Biochemist: The target is a bacterial DUF416 domain-containing protein, with this sequence: MKEKANNFQLMRDLGFYQQAAIAACLLERMLPNYQLFSEVSEFGDAAALRHMLELSWEWLTVKKAKINFPRLAEELEPLIPEVNHFTMFGVYPAVDCATALDAMFNGISQQDSSEFINVAKISQATVARLIEHQAEDEDITSENELKKHVRDHPLMAYEMECLAELIELVRVMKQIEREQMLQLKAWVQEQGLTNLGMELS

The starting minibinder is: MNWEDLSPKDKEEALKQMRKLVKKAVKRALYYAKKVKEAEEAGDKEEAEKYLRKLNKHLYYFFFNQEDEFGTTKAEELFVEEYKKQS

Structural biologist: All structures and binding effects here are computational predictions, with no experimental measurements behind them.

Biochemist: Y61M replaces the binder's Tyr61 in helix 2, which hydrogen-bonds to target Asp96 and rests against Ile122 and Ala125. Should I worry about binding?

Structural biologist: Yes, it is predicted to worsen greatly, and the variant has no reliable placement on the target. Methionine lacks both the ring and the hydroxyl, so it probably cannot combine packing with a bond to Asp96.

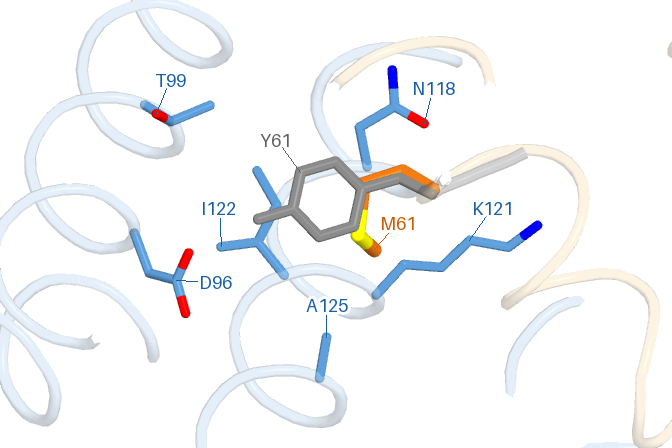
Y61M, overlaid on the earlier pose near target Asp96, Ile122 and Ala125, with the old side chain gray, the new one orange and target residues blue. Throughout, dashed lines are the polar contacts of just the one model drawn; a bond that most other predictions lack is treated as absent in the text.

Biochemist: D10E alters a helix 1 residue with no stable target contact, and R53K a helix 2 arginine that forms salt bridges with target Glu77 and Glu82. Does the variant gain or lose affinity?

Structural biologist: It loses predicted affinity, and its binding position is uncertain. Lysine may span the two glutamates less well than arginine, though neither change is isolated.

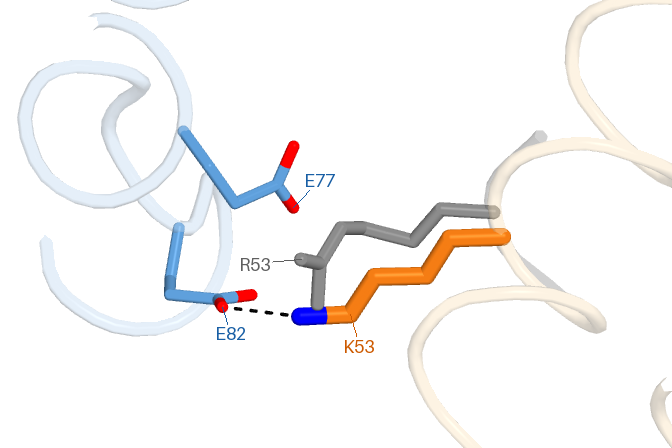
R53K beside target Glu77 and Glu82.

Biochemist: Binder Phe64, in helix 2, lies against target Gln124, Ala125 and Ala128. How does predicted affinity respond to F64I?

Structural biologist: It falls sharply, and no dependable complex emerges. Hydrophobicity alone seems insufficient here; the shorter, branched isoleucine may not reach the target surface.

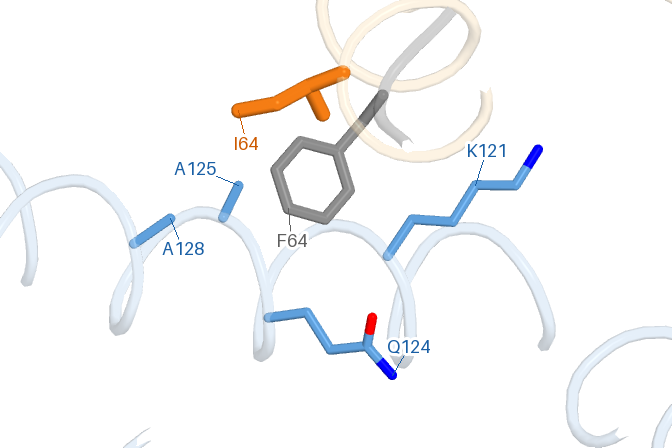
F64I near target Gln124, Ala125 and Ala128.

Biochemist: In helix 1, binder Arg28 pairs with target Asp112 and Glu115. Is R28I expected to keep, gain or lose binding?

Structural biologist: It is likely to lose a great deal. The binder cannot be placed with confidence, but isoleucine forms no salt bridges, and this design may depend on them.

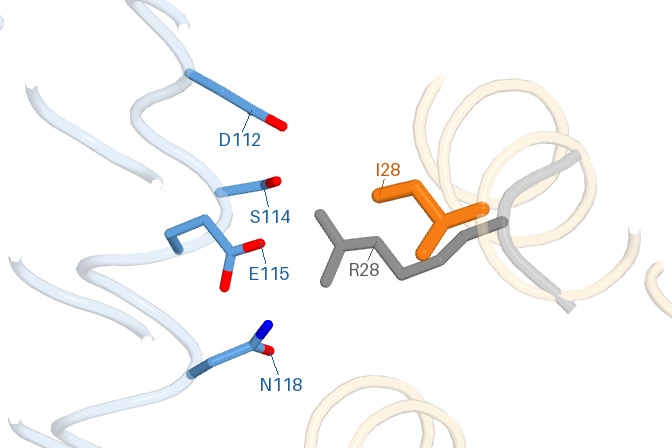
R28I, overlaid on the earlier pose, near target Asp112 and Glu115.

Biochemist: K54N replaces a helix 2 lysine that forms a salt bridge with target Asp102. Your verdict: tighter, looser or the same?

Structural biologist: Much looser in the prediction, with no trustworthy arrangement to inspect. A short, neutral asparagine presumably gives up the attraction to this acidic surface. The starting design remains the template.

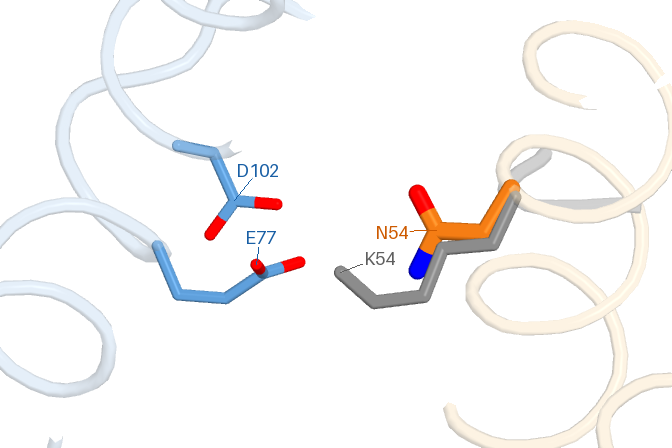
K54N, overlaid on the earlier pose, near target Glu77 and Asp102.

Biochemist: F64R puts a charge where the binder's phenylalanine meets target Gln124, Ala125 and Ala128. Could that wreck binding?

Structural biologist: No, it is predicted to enhance it. Arg64 still touches Ala125 and reaches target Asp96 for a salt bridge, which may outweigh repulsion from nearby target Arg129.

The binder also shifts. Its Lys50 pairs with target Glu74, its Arg53 settles against Glu82, and its Tyr61 against Thr99. Meanwhile its Leu21, Arg28 and Lys54 release target Arg12, Asp112 and Asp102, respectively. F64R joins the template.

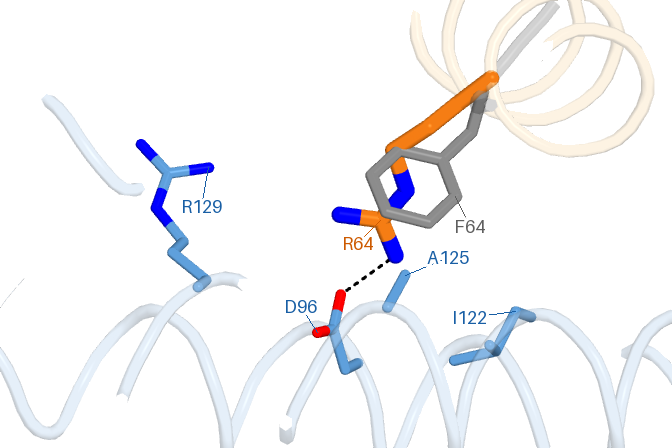
F64R, with the old binder overlaid on the new pose, near target Asp96, Ala125 and Arg129.

Biochemist: Binder Lys24, in helix 1, lies against target Asp112 in a salt bridge. Tell me whether K24A gains or loses affinity.

Structural biologist: Predicted affinity drops steeply. Ala24 has no lasting contact, and binder Asn65 loses a backbone hydrogen bond to target Lys121, although binder Tyr60 gains a bond to target Arg129. This template apparently relies on the charge pair.

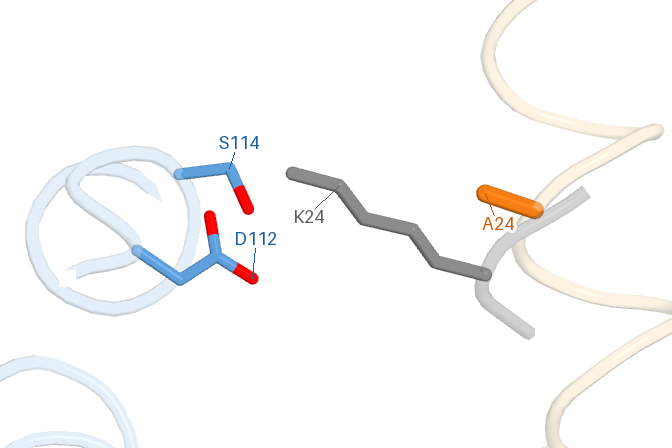
K24A beside target Asp112 and Ser114.

Biochemist: R53K now comes with T73D. Binder Arg53 bridges target Glu77 and Glu82, while binder Thr73 sits in a loop without a steady partner. What happens to predicted affinity?

Structural biologist: It falls. Lys53 keeps only Glu82, and binder Lys50 and Asn65 lose polar contacts, despite gains at Arg28 and Tyr60. Both variants containing R53K fare worse, suggesting that arginine's broader charged group fits better, but each includes a second change.

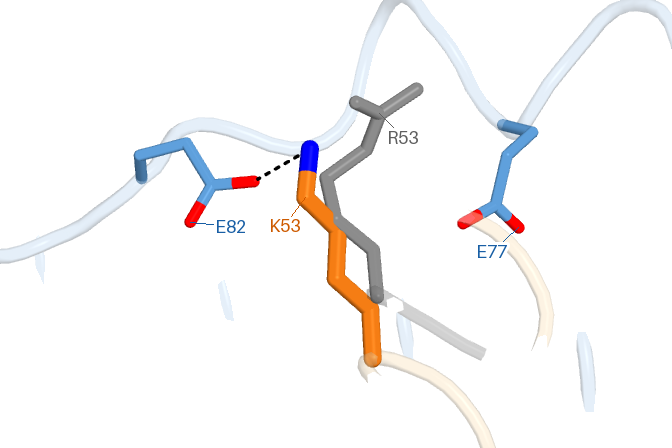
R53K with target Glu77 and Glu82.

Biochemist: Take D10E with K57R. Binder Asp10 has no regular contact, and Lys57, in helix 2, only grazes target Ile80 and Thr99. Should I expect binding to hold, improve or weaken?

Structural biologist: It is expected to improve greatly. Arg57 forms a salt bridge with target Glu77 and leans on Ile80. Binder Tyr60 bonds to target Arg129, while binder Arg53 loses its Glu82 bridge. Glu10 stays unengaged, so Arg57 is the likelier cause, though that is not isolated. Both changes enter the template.

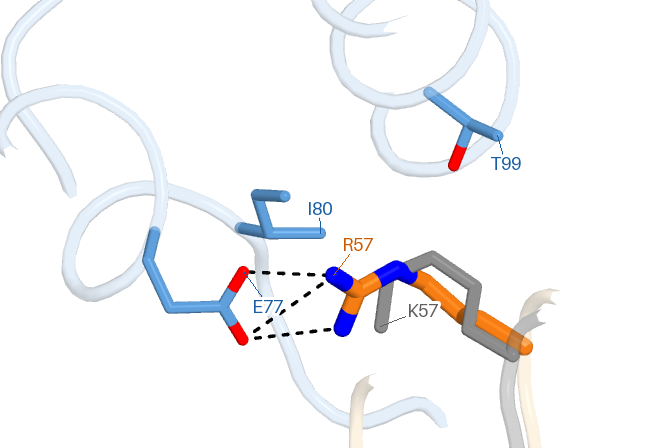
K57R among target Glu77, Ile80 and Thr99.

Biochemist: M18I alters a helix 1 residue with no persistent contact, and Y61H the tyrosine that bonds to target Asp96 and nestles against Val95, Thr99 and Ile122. Tighter, looser or the same?

Structural biologist: Far looser, as modelled. His61 keeps the hydrogen bond but no longer reaches Val95, and binder Gln17 leaves target Arg12. The smaller ring may matter, or Ile18 may disturb the binder's own packing; the pair leaves that open.

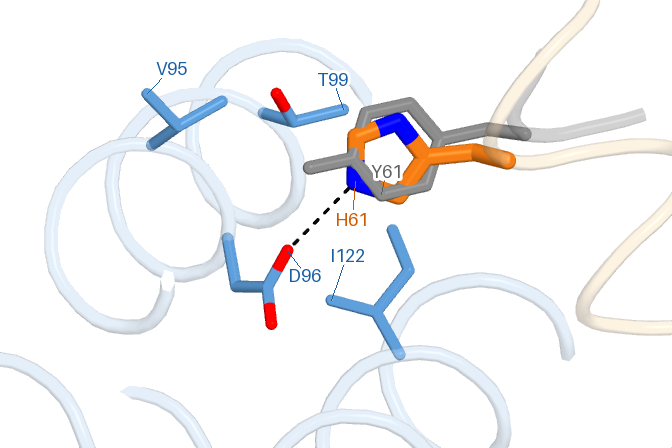
Y61H among target Val95, Asp96, Thr99 and Ile122.

Biochemist: Binder Asp68, in helix 2, just brushes target Ala125. Should I worry about D68I?

Structural biologist: No, binding is predicted to strengthen. Ile68 fits against target Phe8, Lys121, Gln124 and Ala125, probably covering nonpolar surface that suits a carboxylate poorly. Binder Arg64 regains its Asp96 bridge, and binder Gln66 bonds to Lys121. D68I is carried forward.

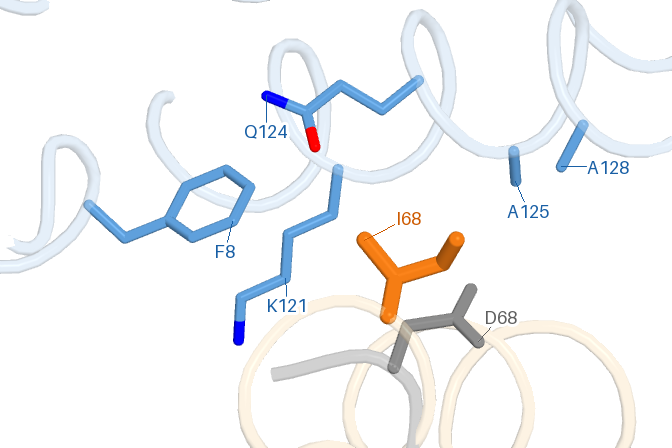
D68I near target Phe8, Lys121, Gln124 and Ala125.

Biochemist: Y61H returns alongside E77P. The tyrosine still contacts target Val95, Asp96, Thr99 and Ile122; the binder's own Glu77, in helix 3, has no stable partner there. Is affinity gained or lost?

Structural biologist: Neither; predicted affinity is about unchanged. His61 again keeps Asp96 and loses Val95, while binder Arg64 trades target Asp96 and Ala125 for Glu132. Histidine can apparently serve here, so the earlier loss may reflect M18I or a template lacking Ile68. Neither change is kept.

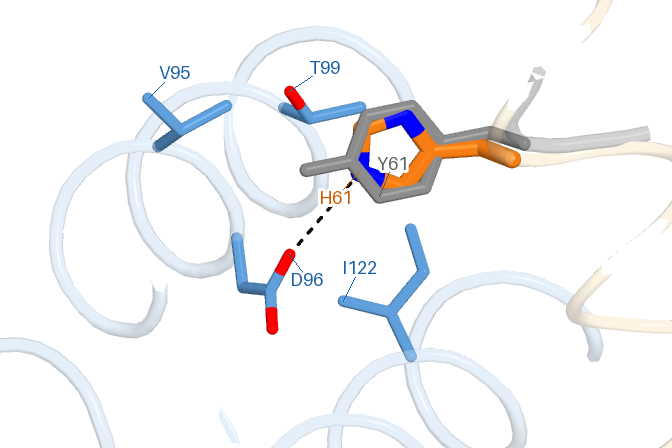
Y61H beside target Val95, Asp96, Thr99 and Ile122.

Biochemist: Binder Lys24 now pairs with target Asp112 and hydrogen-bonds to Ser114. Describe the effect of K24S.

Structural biologist: Predicted affinity holds roughly steady. Ser24 loses both contacts, and binder Asn2 meets target Arg151. Since alanine is so costly earlier, the template's added contacts may now make this bridge dispensable, though serine and alanine are never compared directly.

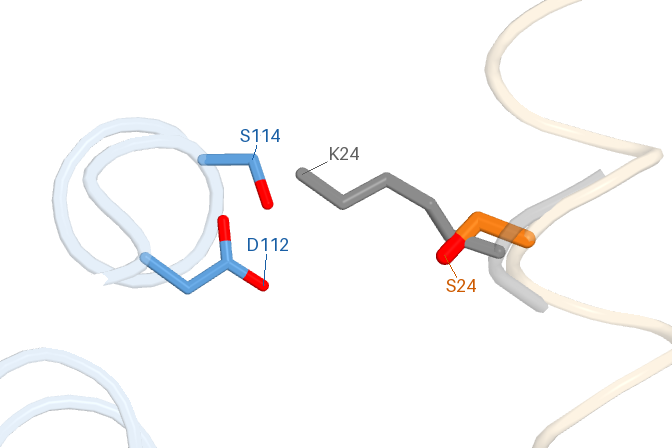
K24S beside target Asp112 and Ser114.

Biochemist: Binder Glu49, in helix 2, has no consistent target contact. Is E49K expected to keep, gain or lose binding?

Structural biologist: It is likely to keep it. Lys49 finds no partner either, so extra positive charge seems of little use without an acidic group in reach.

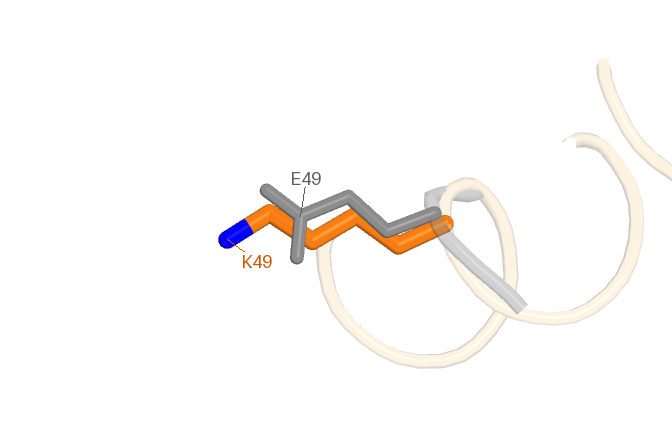
E49K, with no target residue close enough to be drawn.

Biochemist: E67D shortens a helix 2 glutamate that skims target Lys147. What is the verdict?

Structural biologist: About the same predicted binding. Asp67 loses that touch, which probably contributes little. Elsewhere, binder Arg28 gains a hydrogen bond to target Gln110, while binder Arg64 and Gln66 lose theirs to Ala125 and Lys121.

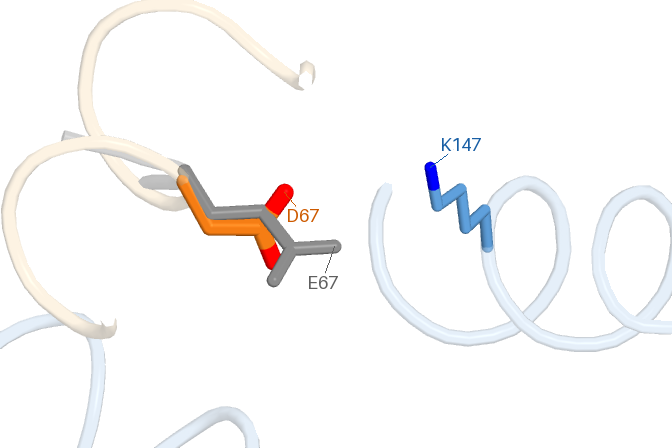
E67D near target Lys147.

Biochemist: L21V and R28L both lie in helix 1. Leu21 lightly touches target Arg12, Ser114 and Lys121, and Arg28 pairs with target Glu115. Might these ruin binding?

Structural biologist: No, they seem to leave predicted binding alone. Neither new residue holds a contact, binder Gln17 leaves Arg12, and binder Arg64 switches to target Glu132. Set against R28I in the starting design, this again suggests that the present template depends less on helix 1.

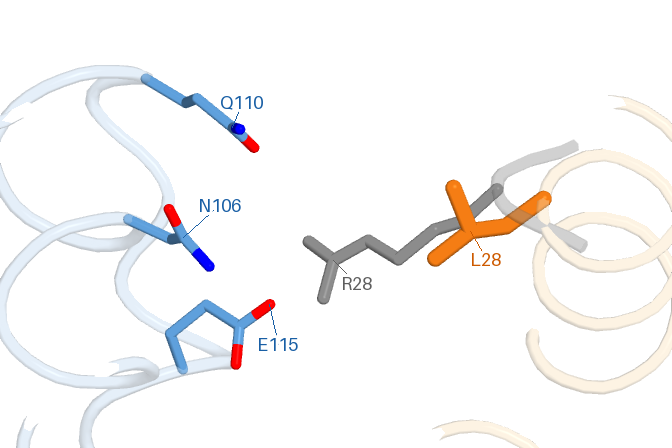
R28L near target Asn106, Gln110 and Glu115.

Biochemist: E67W puts a large ring where binder Glu67 scarcely reaches target Lys147. Does it gain or lose affinity?

Structural biologist: Neither, by the prediction. Trp67 lies against Lys147, binder Glu4 pairs with that lysine, and binder Asn2 touches target Arg151. However, binder Arg64 leaves target Asp96 and Ala125 for Glu132, so gains and losses may cancel.

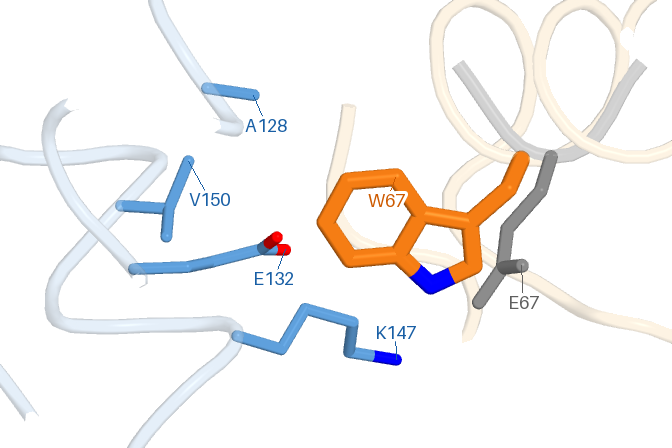
E67W near target Ala128, Glu132, Lys147 and Val150.

Biochemist: Binder Tyr60, in helix 2, hydrogen-bonds to target Arg129. How does Y60Q affect predicted affinity?

Structural biologist: It stays about level. Gln60 makes no lasting contact, and binder Arg64 loses its bond to the backbone of target Ala125. Neither bond appears essential.

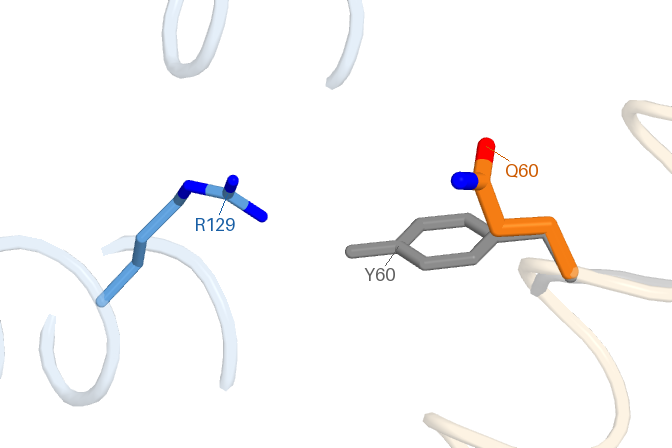
Y60Q beside target Arg129.

Biochemist: Which design ranks best overall?

Structural biologist: The template carrying D10E, K57R, F64R and D68I, which has a confidently modelled interface and is predicted to bind far better than the start: MNWEDLSPKEKEEALKQMRKLVKKAVKRALYYAKKVKEAEEAGDKEEAEKYLRKLNRHLYYFFRNQEIEFGTTKAEELFVEEYKKQS

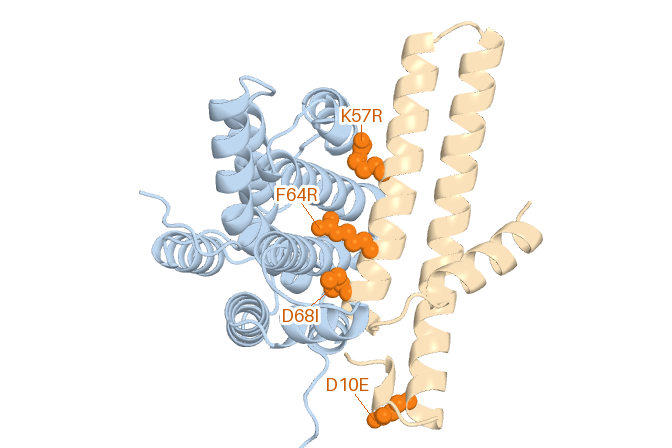
The whole final complex, with the target pale blue, the binder pale orange and the side chains that differ from the start as orange spheres.

Biochemist: What does this target want from a binder?

Structural biologist: The predictions favor long, positive side chains along helix 2, facing the target's acidic residues. Binder Lys50 meets Glu74, Lys54 and Arg57 meet Glu77, Arg53 lies against Glu82, and Arg64 reaches Asp96.

They also favor a hydrogen-bonding ring at binder position 61, with tyrosine the safest choice, and a hydrophobic residue at 68 against target Phe8 and Ala125. Beside it, binder Glu69 pairs with target Arg12 and Lys121, though no variant tests it. In helix 1, Lys24 and Arg28 engage target Asp112 and Glu115, and seem to matter most when the rest of the interface is less developed.

The predictions argue against methionine at 61, isoleucine at 64, asparagine at 54 and probably lysine at 53. The changes tried at 49, 60 and 67 make little difference, so an added contact does not by itself mean tighter predicted binding.